Substitutions in a minibinder against a response regulator receiver protein

The binder covers a patch of helices and loops on a response regulator receiver protein from Deinococcaceae, where hydrophobic side chains lie beside charged ones. Its own 73 residues meet this surface mainly through their second and third helices. Every structure and outcome here reflects a computed view of the interface, and none comes from an experiment.

Target sequence: MSAPHLLLVDDERQILELLELTLTMNGFMVSTAQSGAEAVDLAAQRHFDLILLDVVMTPCDGFETARQLRARPGCPPIVFLTGLGGDDERQRGLDLGAAYLVKPFRPAQLLDTIRATLA

Starting binder: SLEDEIRELRESNKAMPPSATIEEVLEVLFQFDGLLDAVKTDPNYNERLAQEVRDFMQYALDELKKLIPEANQ

Computed backbone of the complex, before any changes:
Amino acid sequence: MSAPHLLLVDDERQILELLELTLTMNGFMVSTAQSGAEAVDLAAQRHFDLILLDVVMTPCDGFETARQLRARPGCPPIVFLTGLGGDDERQRGLDLGAAYLVKPFRPAQLLDTIRATLA
Amino acid sequence: SLEDEIRELRESNKAMPPSATIEEVLEVLFQFDGLLDAVKTDPNYNERLAQEVRDFMQYALDELKKLIPEANQ
Repeated sequence: MSAPHLLLVDDERQILELLELTLTMNGFMVSTAQSGAEAVDLAAQRHFDLILLDVVMTPCDGFETARQLRARPGCPPIVFLTGLGGDDERQRGLDLGAAYLVKPFRPAQLLDTIRATLA
Repeated sequence: SLEDEIRELRESNKAMPPSATIEEVLEVLFQFDGLLDAVKTDPNYNERLAQEVRDFMQYALDELKKLIPEANQ
């Protein structure tokens, strides 16, 4: 059985590095994208088991990126990562993806969410 | 203020002890992750503060990589 392959999407390099280190130490294969456009391009080129998607991005935010990703058949589950914890934003996220994780979160919460979504 | 929160968090963590575990460093980094979102969405956005958060995260990431077993390097 091969390790799950995750796509991490965030326009901040430090956050991508943080997530990549966290997830590779926990047995995941990881690819990264620094923009919604890059994420859509990568997802068109190969299969991913789950997408971790930041909402606070410019110019194309995570909700719009998710909409574009879902326009393709076979879009993997999307887990949003965001500092936007309002009820409206959470509801919008859950209409588009499998889970909505509000920052700050602990590493264990991230891992639990990923494992639950993949199960 | 966000400036005060950033300063306090930096001062609390500027001398990470050699005994800090990977989990402890990760938790600090995830706090800064949330703080960066707060700075980026603040109506009084301050790019200098955002860069200070990024710079400290890079420092903490560099320290985290020292804790990772050498087989990963």

All substitutions are in the binder. Each design is compared with its parent, the best design so far.

1. Would you expect Leu29Tyr and Asp37Leu to help engagement? Leu29 touches target Leu18, while Asp37 pairs with target Lys103 and hydrogen-bonds to the Gly83 backbone. No, they are predicted to hinder it. Leu37 keeps only target Val56, Tyr29 spreads onto target Ile15 and Leu19, and the binder shifts, perhaps to accommodate the ring.

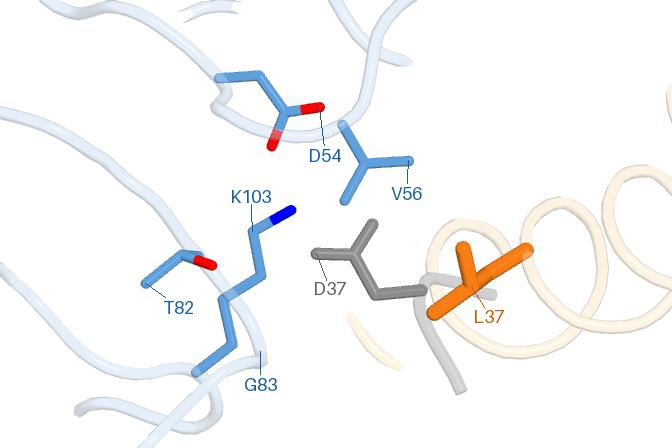
Asp37Leu near target Val56, Gly83 and Lys103, with the old side chain gray, the new orange and target residues blue. Here and below, any dashes link polar atoms that lie close in one sampled model; the text goes by what most predictions agree on, which may be fewer bonds.

2. Is binding gained or reduced with Lys40Asn and Leu64Tyr? Lys40 forms salt bridges with target Asp11 and Glu12, and Leu64 grazes target Leu21. Predicted binding is greatly reduced. Tyr64 rests on Leu21, but Asn40 offers only a hydrogen bond to Glu12. The acidic pair probably needs a positive partner.

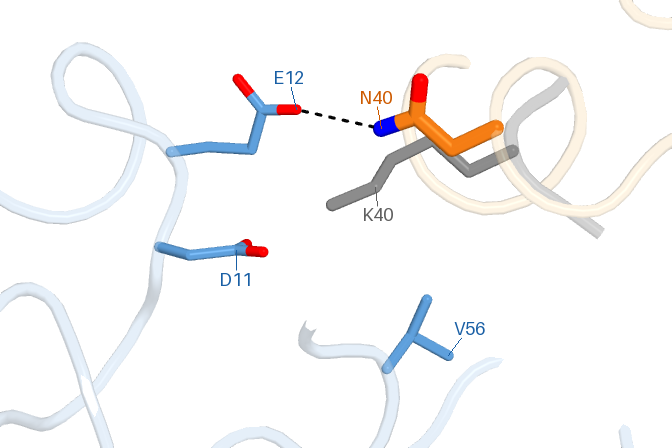
Lys40Asn beside target Asp11, Glu12 and Val56.

3. Does a design with Leu29Val, Gln31Trp and Arg54Lys bind better or worse? The old residues respectively touch target Leu18, skim Pro104 and pair with Glu12. It is modelled as far worse. Val29 retains Leu18, Trp31 leans on Pro104, and Lys54 keeps the salt bridge with less packing. These modest changes do not explain so large a drop.

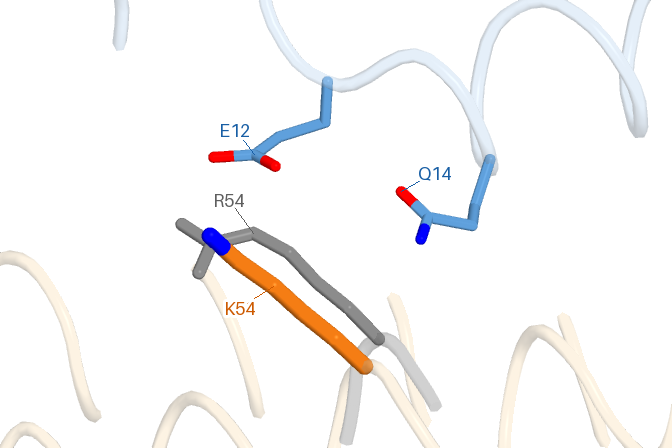
Arg54Lys beside target Glu12 and Gln14.

4. Should Leu29Met and Leu61His boost binding? Both leucines touch target Leu18, and Leu61 also meets target Gln14 and Glu17. No, expect a steep decline. Met29 retains Leu18, but His61 contacts only Glu17, adding a hydrogen bond. A polar ring seems a poor replacement for leucine's hydrophobic fit.

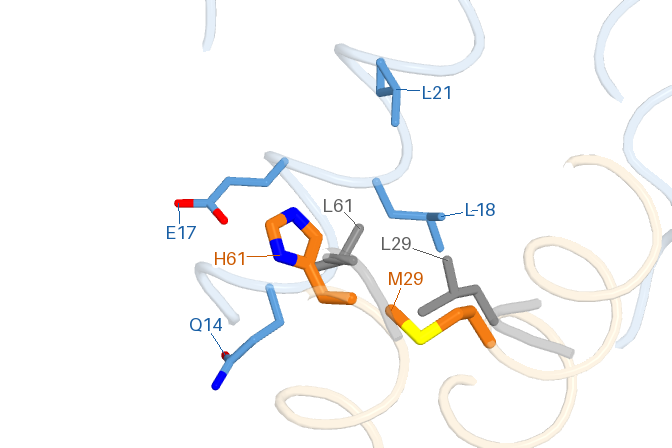
Leu61His and Leu29Met near target Gln14, Glu17 and Leu18.

5. Would you expect Leu29Phe and Leu36His to help? These leucines lie against target Leu18 and Glu12, respectively. No, predicted engagement weakens. Phe29 adds target Gln14 and Ile15, and His36 stays on Glu12, but binder Arg54 loses its salt bridge. The rings may disturb their neighbors.

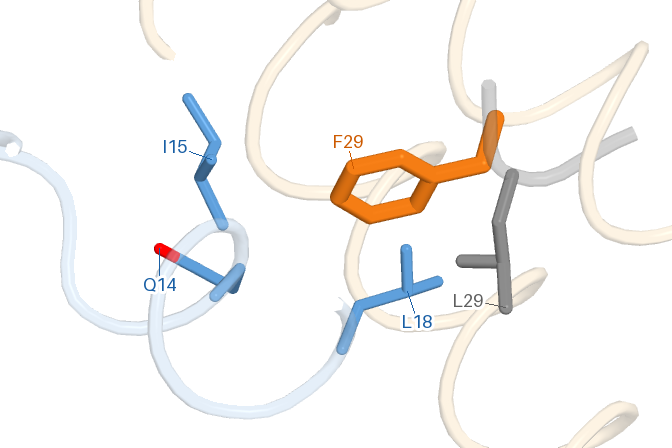
Leu29Phe beside target Gln14, Ile15 and Leu18.

6. Is binding gained or reduced with Phe30Ile and Arg54Lys? Phe30 sits among target Leu18, Leu19, Phe105, Pro107 and Leu110, and Arg54 pairs with target Glu12. It is reduced in the prediction. Lys54 preserves the pairing, but Ile30 reaches only target Pro104, Phe105 and Pro107, probably leaving the hydrophobic pocket underfilled.

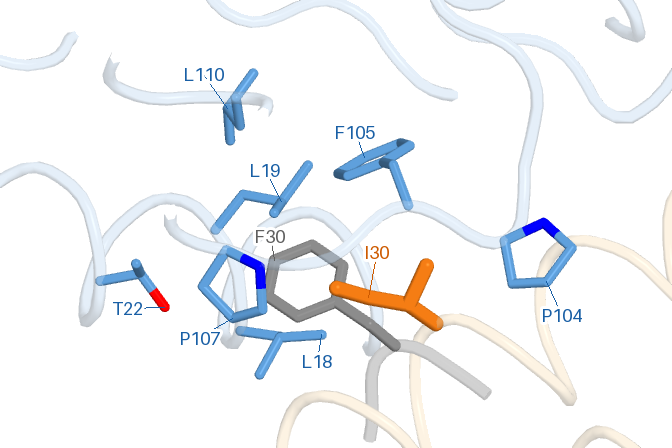
Phe30Ile among target Leu18, Leu19, Phe105, Pro107 and Leu110.

7. Is binding better or worse with Ser12Lys and Met57Ile? Ser12, in the first helix, has no lasting target contact, and Met57 touches target Gln14. Predicted binding is better, and this design becomes the parent. Lys12 stays off the interface, Ile57 keeps Gln14, and binder Phe30 and Leu36 gain target Thr22 and Ile15, respectively. The benefit may be indirect.

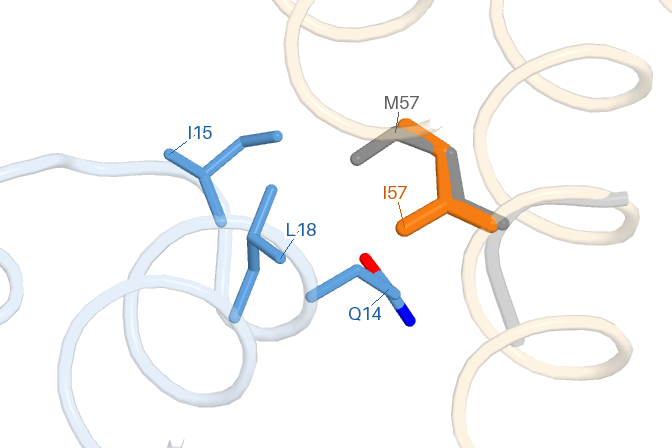
Met57Ile near target Gln14, Ile15 and Leu18.

8. Should Asp33Met and Glu63His boost binding? Asp33 touches target Ile15 and pairs with Lys103 near acidic Asp10, while Glu63 has no regular target partner. No, expect little change, so the parent stays. His63 remains unengaged, and Met33 meets target Ile15, Leu18, Leu19 and Phe105. Hydrophobic packing may offset the lost salt bridge.

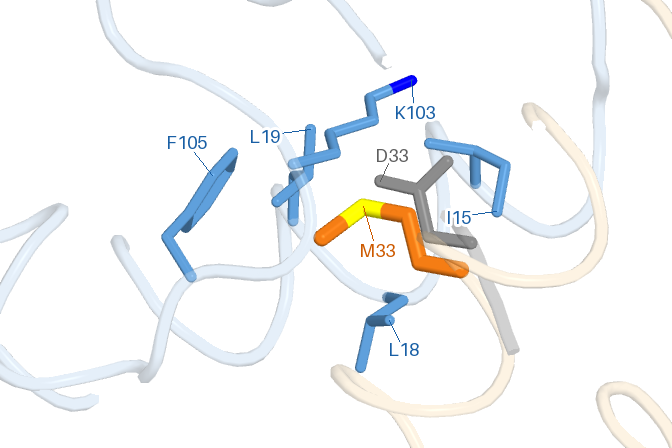
Asp33Met among target Ile15, Leu18, Lys103 and Phe105.

9. Would you expect Glu23Pro, Lys40His and Leu61Gln to help? The old residues respectively touch target Pro107, bridge Asp11 and Glu12, and cover Glu17 and Leu18. No, they are predicted to hinder engagement severely. Pro23 loses contact, His40 only hydrogen-bonds to Glu12, and Gln61 adds a bond to the target's Gln14 backbone. Lost charge and a polar group against Leu18 could both contribute.

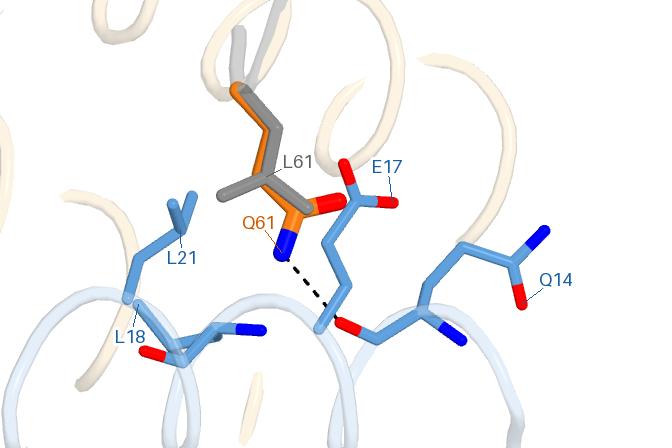
Leu61Gln beside target Gln14, Glu17 and Leu18.

10. Is binding gained or reduced with Ile22Trp and Leu61Tyr? Ile22 touches target Met25, and Leu61 covers target Glu17 and Leu18. Computed binding is sharply reduced. Trp22 adds target Thr22 and Tyr61 hydrogen-bonds to Glu17, but binder Phe30 loses target Leu18, Thr22 and Pro107. The added bulk may unseat it.

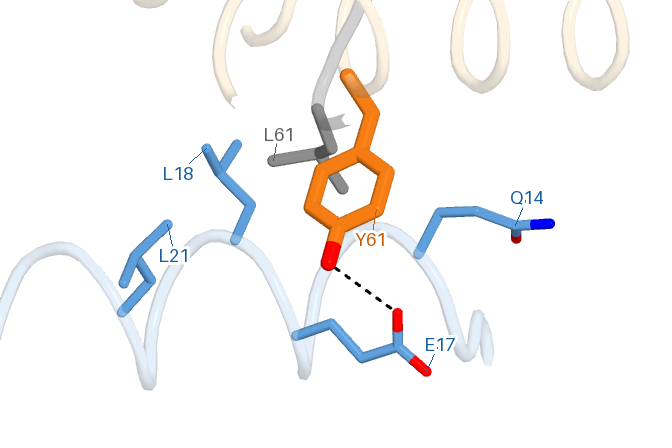
Leu61Tyr beside target Glu17, Leu18 and Leu21.

11. Does a design with Glu8Ala and Phe56Gly bind better or worse? Neither old residue consistently touches the target. It is predicted to bind better and becomes the parent. The replacements also stay off the interface, while binder Arg54 and Gln58 gain hydrogen bonds to target Gln14. The helices may settle differently, though the contacts do not reveal why.

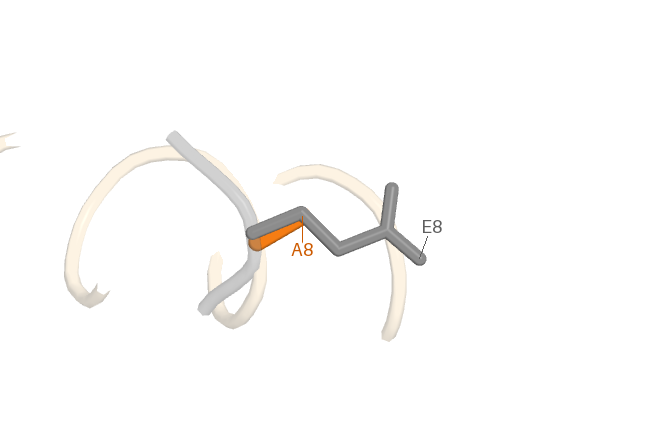
Glu8Ala, with no target residue near enough to draw.

12. Should Glu27Met, Asp37Met and Lys40Arg boost binding? Glu27 touches target Pro107, Asp37 pairs with target Lys103 near Asp54, and Lys40 bridges target Asp11 and Glu12. No, expect about the same, leaving the parent in place. Met27 adds target Arg106, Met37 trades its polar bonds for contact with target Thr82, and Arg40 keeps both bridges. Arginine appears an adequate stand-in for this lysine.

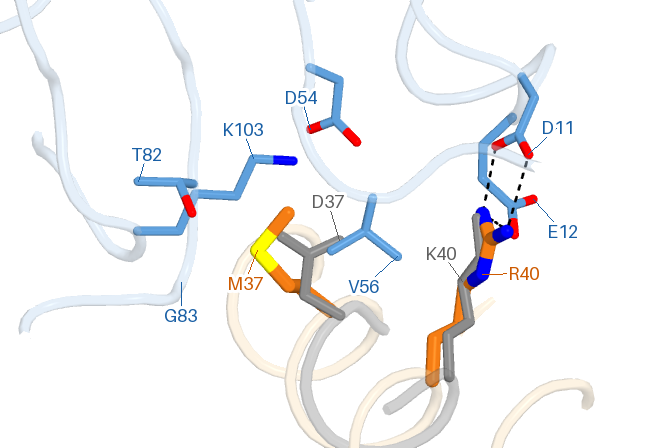
Asp37Met and Lys40Arg near target Asp11, Glu12, Val56 and Lys103.

13. Would you expect Asp37Ala, Ile57Met and Lys65Arg to help? Asp37 pairs with target Lys103 near Asp54, Ile57 touches target Gln14, and Lys65 meets target Glu17 and Leu21. Yes, predicted engagement improves, making this the parent. Ala37 touches Lys103, the restored Met57 spans target Gln14, Ile15 and Leu18, and Arg65 adds packing to its Glu17 salt bridge. Closer packing and less repulsion from Asp54 may both help.

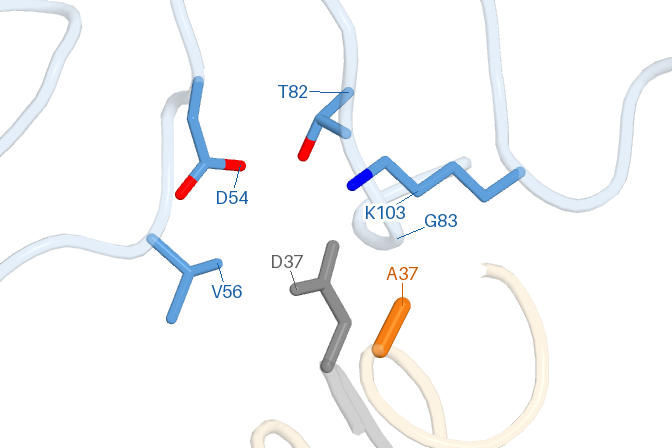
Asp37Ala near target Asp54, Gly83 and Lys103.

14. Is binding gained or reduced with Phe30Trp and Asp33Arg? Phe30 fills the hydrophobic pocket, and Asp33 pairs with target Lys103. Modelled binding is greatly reduced. Trp30 keeps the pocket contacts and hydrogen-bonds to target Thr22, while Arg33 puts positive charge beside Lys103. Repulsion is a plausible cause, though the larger ring may contribute.

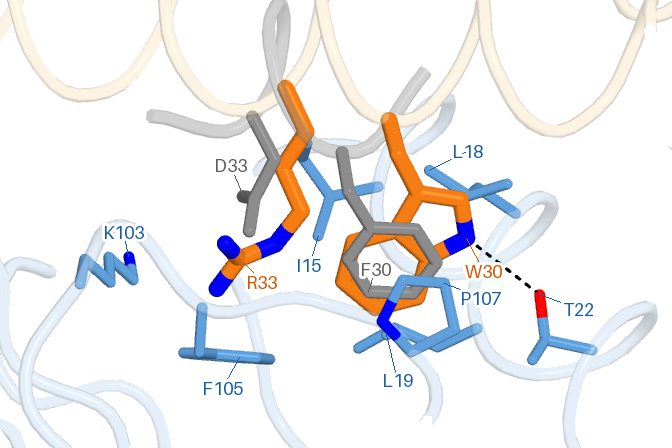
Phe30Trp and Asp33Arg among target Leu18, Thr22, Lys103 and Phe105.

15. Is binding better or worse with Gly34Glu and Leu36Ser? Gly34 brushes target Lys103 and Pro104, and Leu36 covers target Glu12 and Ile15. The prediction is far worse. Glu34 finds no stable partner, Ser36 only hydrogen-bonds to Glu12, and binder Phe30 loses part of its pocket. Lost leucine packing or crowding at position 34 could be responsible.

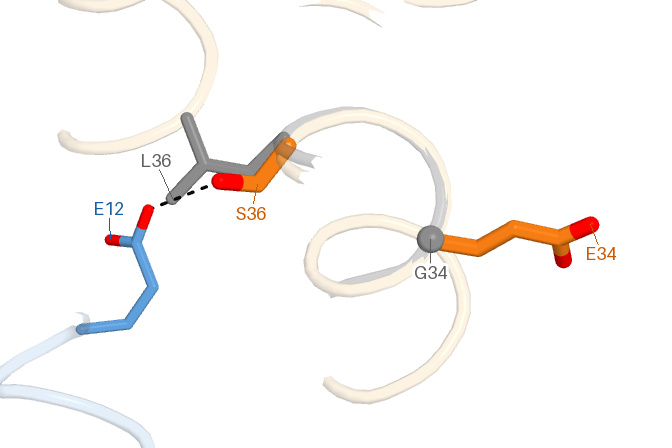
Leu36Ser and Gly34Glu with target Glu12, the old binder overlaid on the new pose.

16. Should Asp33Glu and Arg65Lys boost binding? Asp33 meets target Ile15 and Lys103, and Arg65 lies along target Glu17 and Leu21. No, expect a decline. Glu33 keeps the same partners, whereas Lys65 retains only the Glu17 salt bridge. With both charges preserved, lost packing is a possible cause.

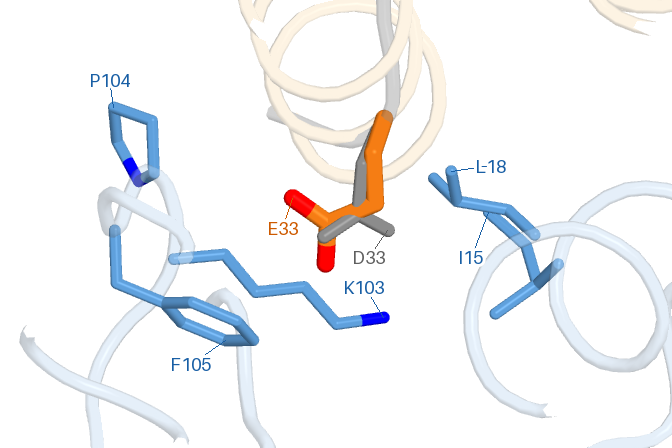
Asp33Glu beside target Ile15 and Lys103.

17. Would you expect Ser19Gly, Ala20Met and Arg65Lys to help? The first two lie in a binder loop without lasting target contact, while Arg65 covers target Glu17 and Leu21. No, they are predicted to hinder engagement. Gly19 and Met20 remain unengaged, and Lys65 again keeps only its salt bridge. The repetition suggests arginine fits better, although neither design isolates it.

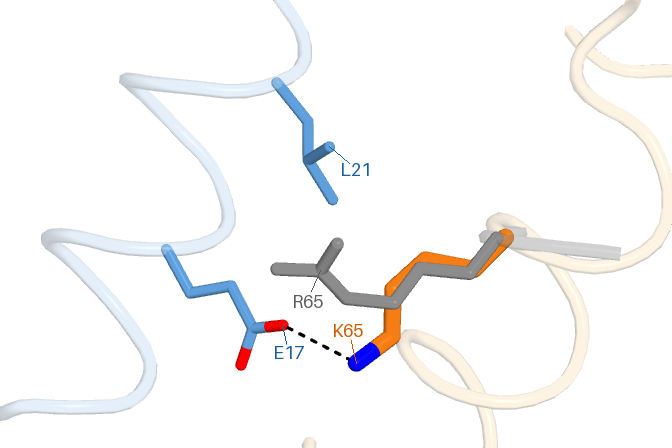
Arg65Lys beside target Glu17 and Leu21.

Design 13 is the best overall, with a confidently modelled interface and far better predicted binding than the start. It carries Glu8Ala, Ser12Lys, Asp37Ala, Phe56Gly and Lys65Arg.

Final binder: SLEDEIRALREKNKAMPPSATIEEVLEVLFQFDGLLAAVKTDPNYNERLAQEVRDGMQYALDELRKLIPEANQ

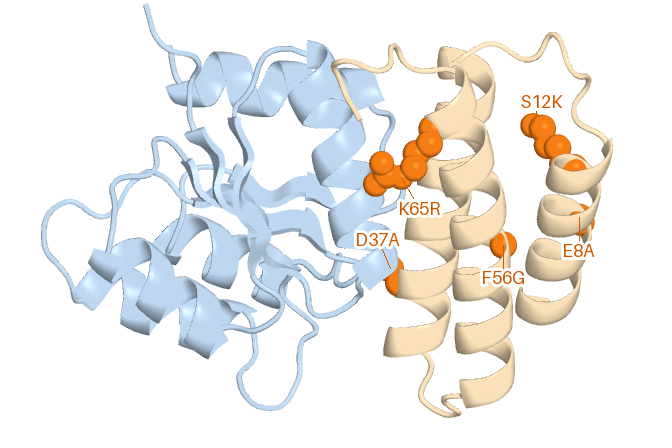
The final complex, with the target pale blue, the binder pale orange and side chains that differ from the start as orange spheres.

The predictions favor a hydrophobic center on the binder: Phe30 in the pocket around target Leu19 and Phe105, with Leu29, Leu36, Met57 and Leu61 covering target Ile15 and Leu18. Around it they favor positive side chains at binder positions 40 and 54 for the target's Asp11 and Glu12 loop, and arginine at 65 for target Glu17 and Leu21. Near target Lys103, binder position 33 accepts aspartate or methionine, and 37 needs no charge.

Because the substitutions came in groups, individual preferences remain inferences. The predictions argue against rings at binder position 29, a smaller side chain at 30, positive charge at 33, polar replacements at 36 or 61, and loss of the positive charge at 40.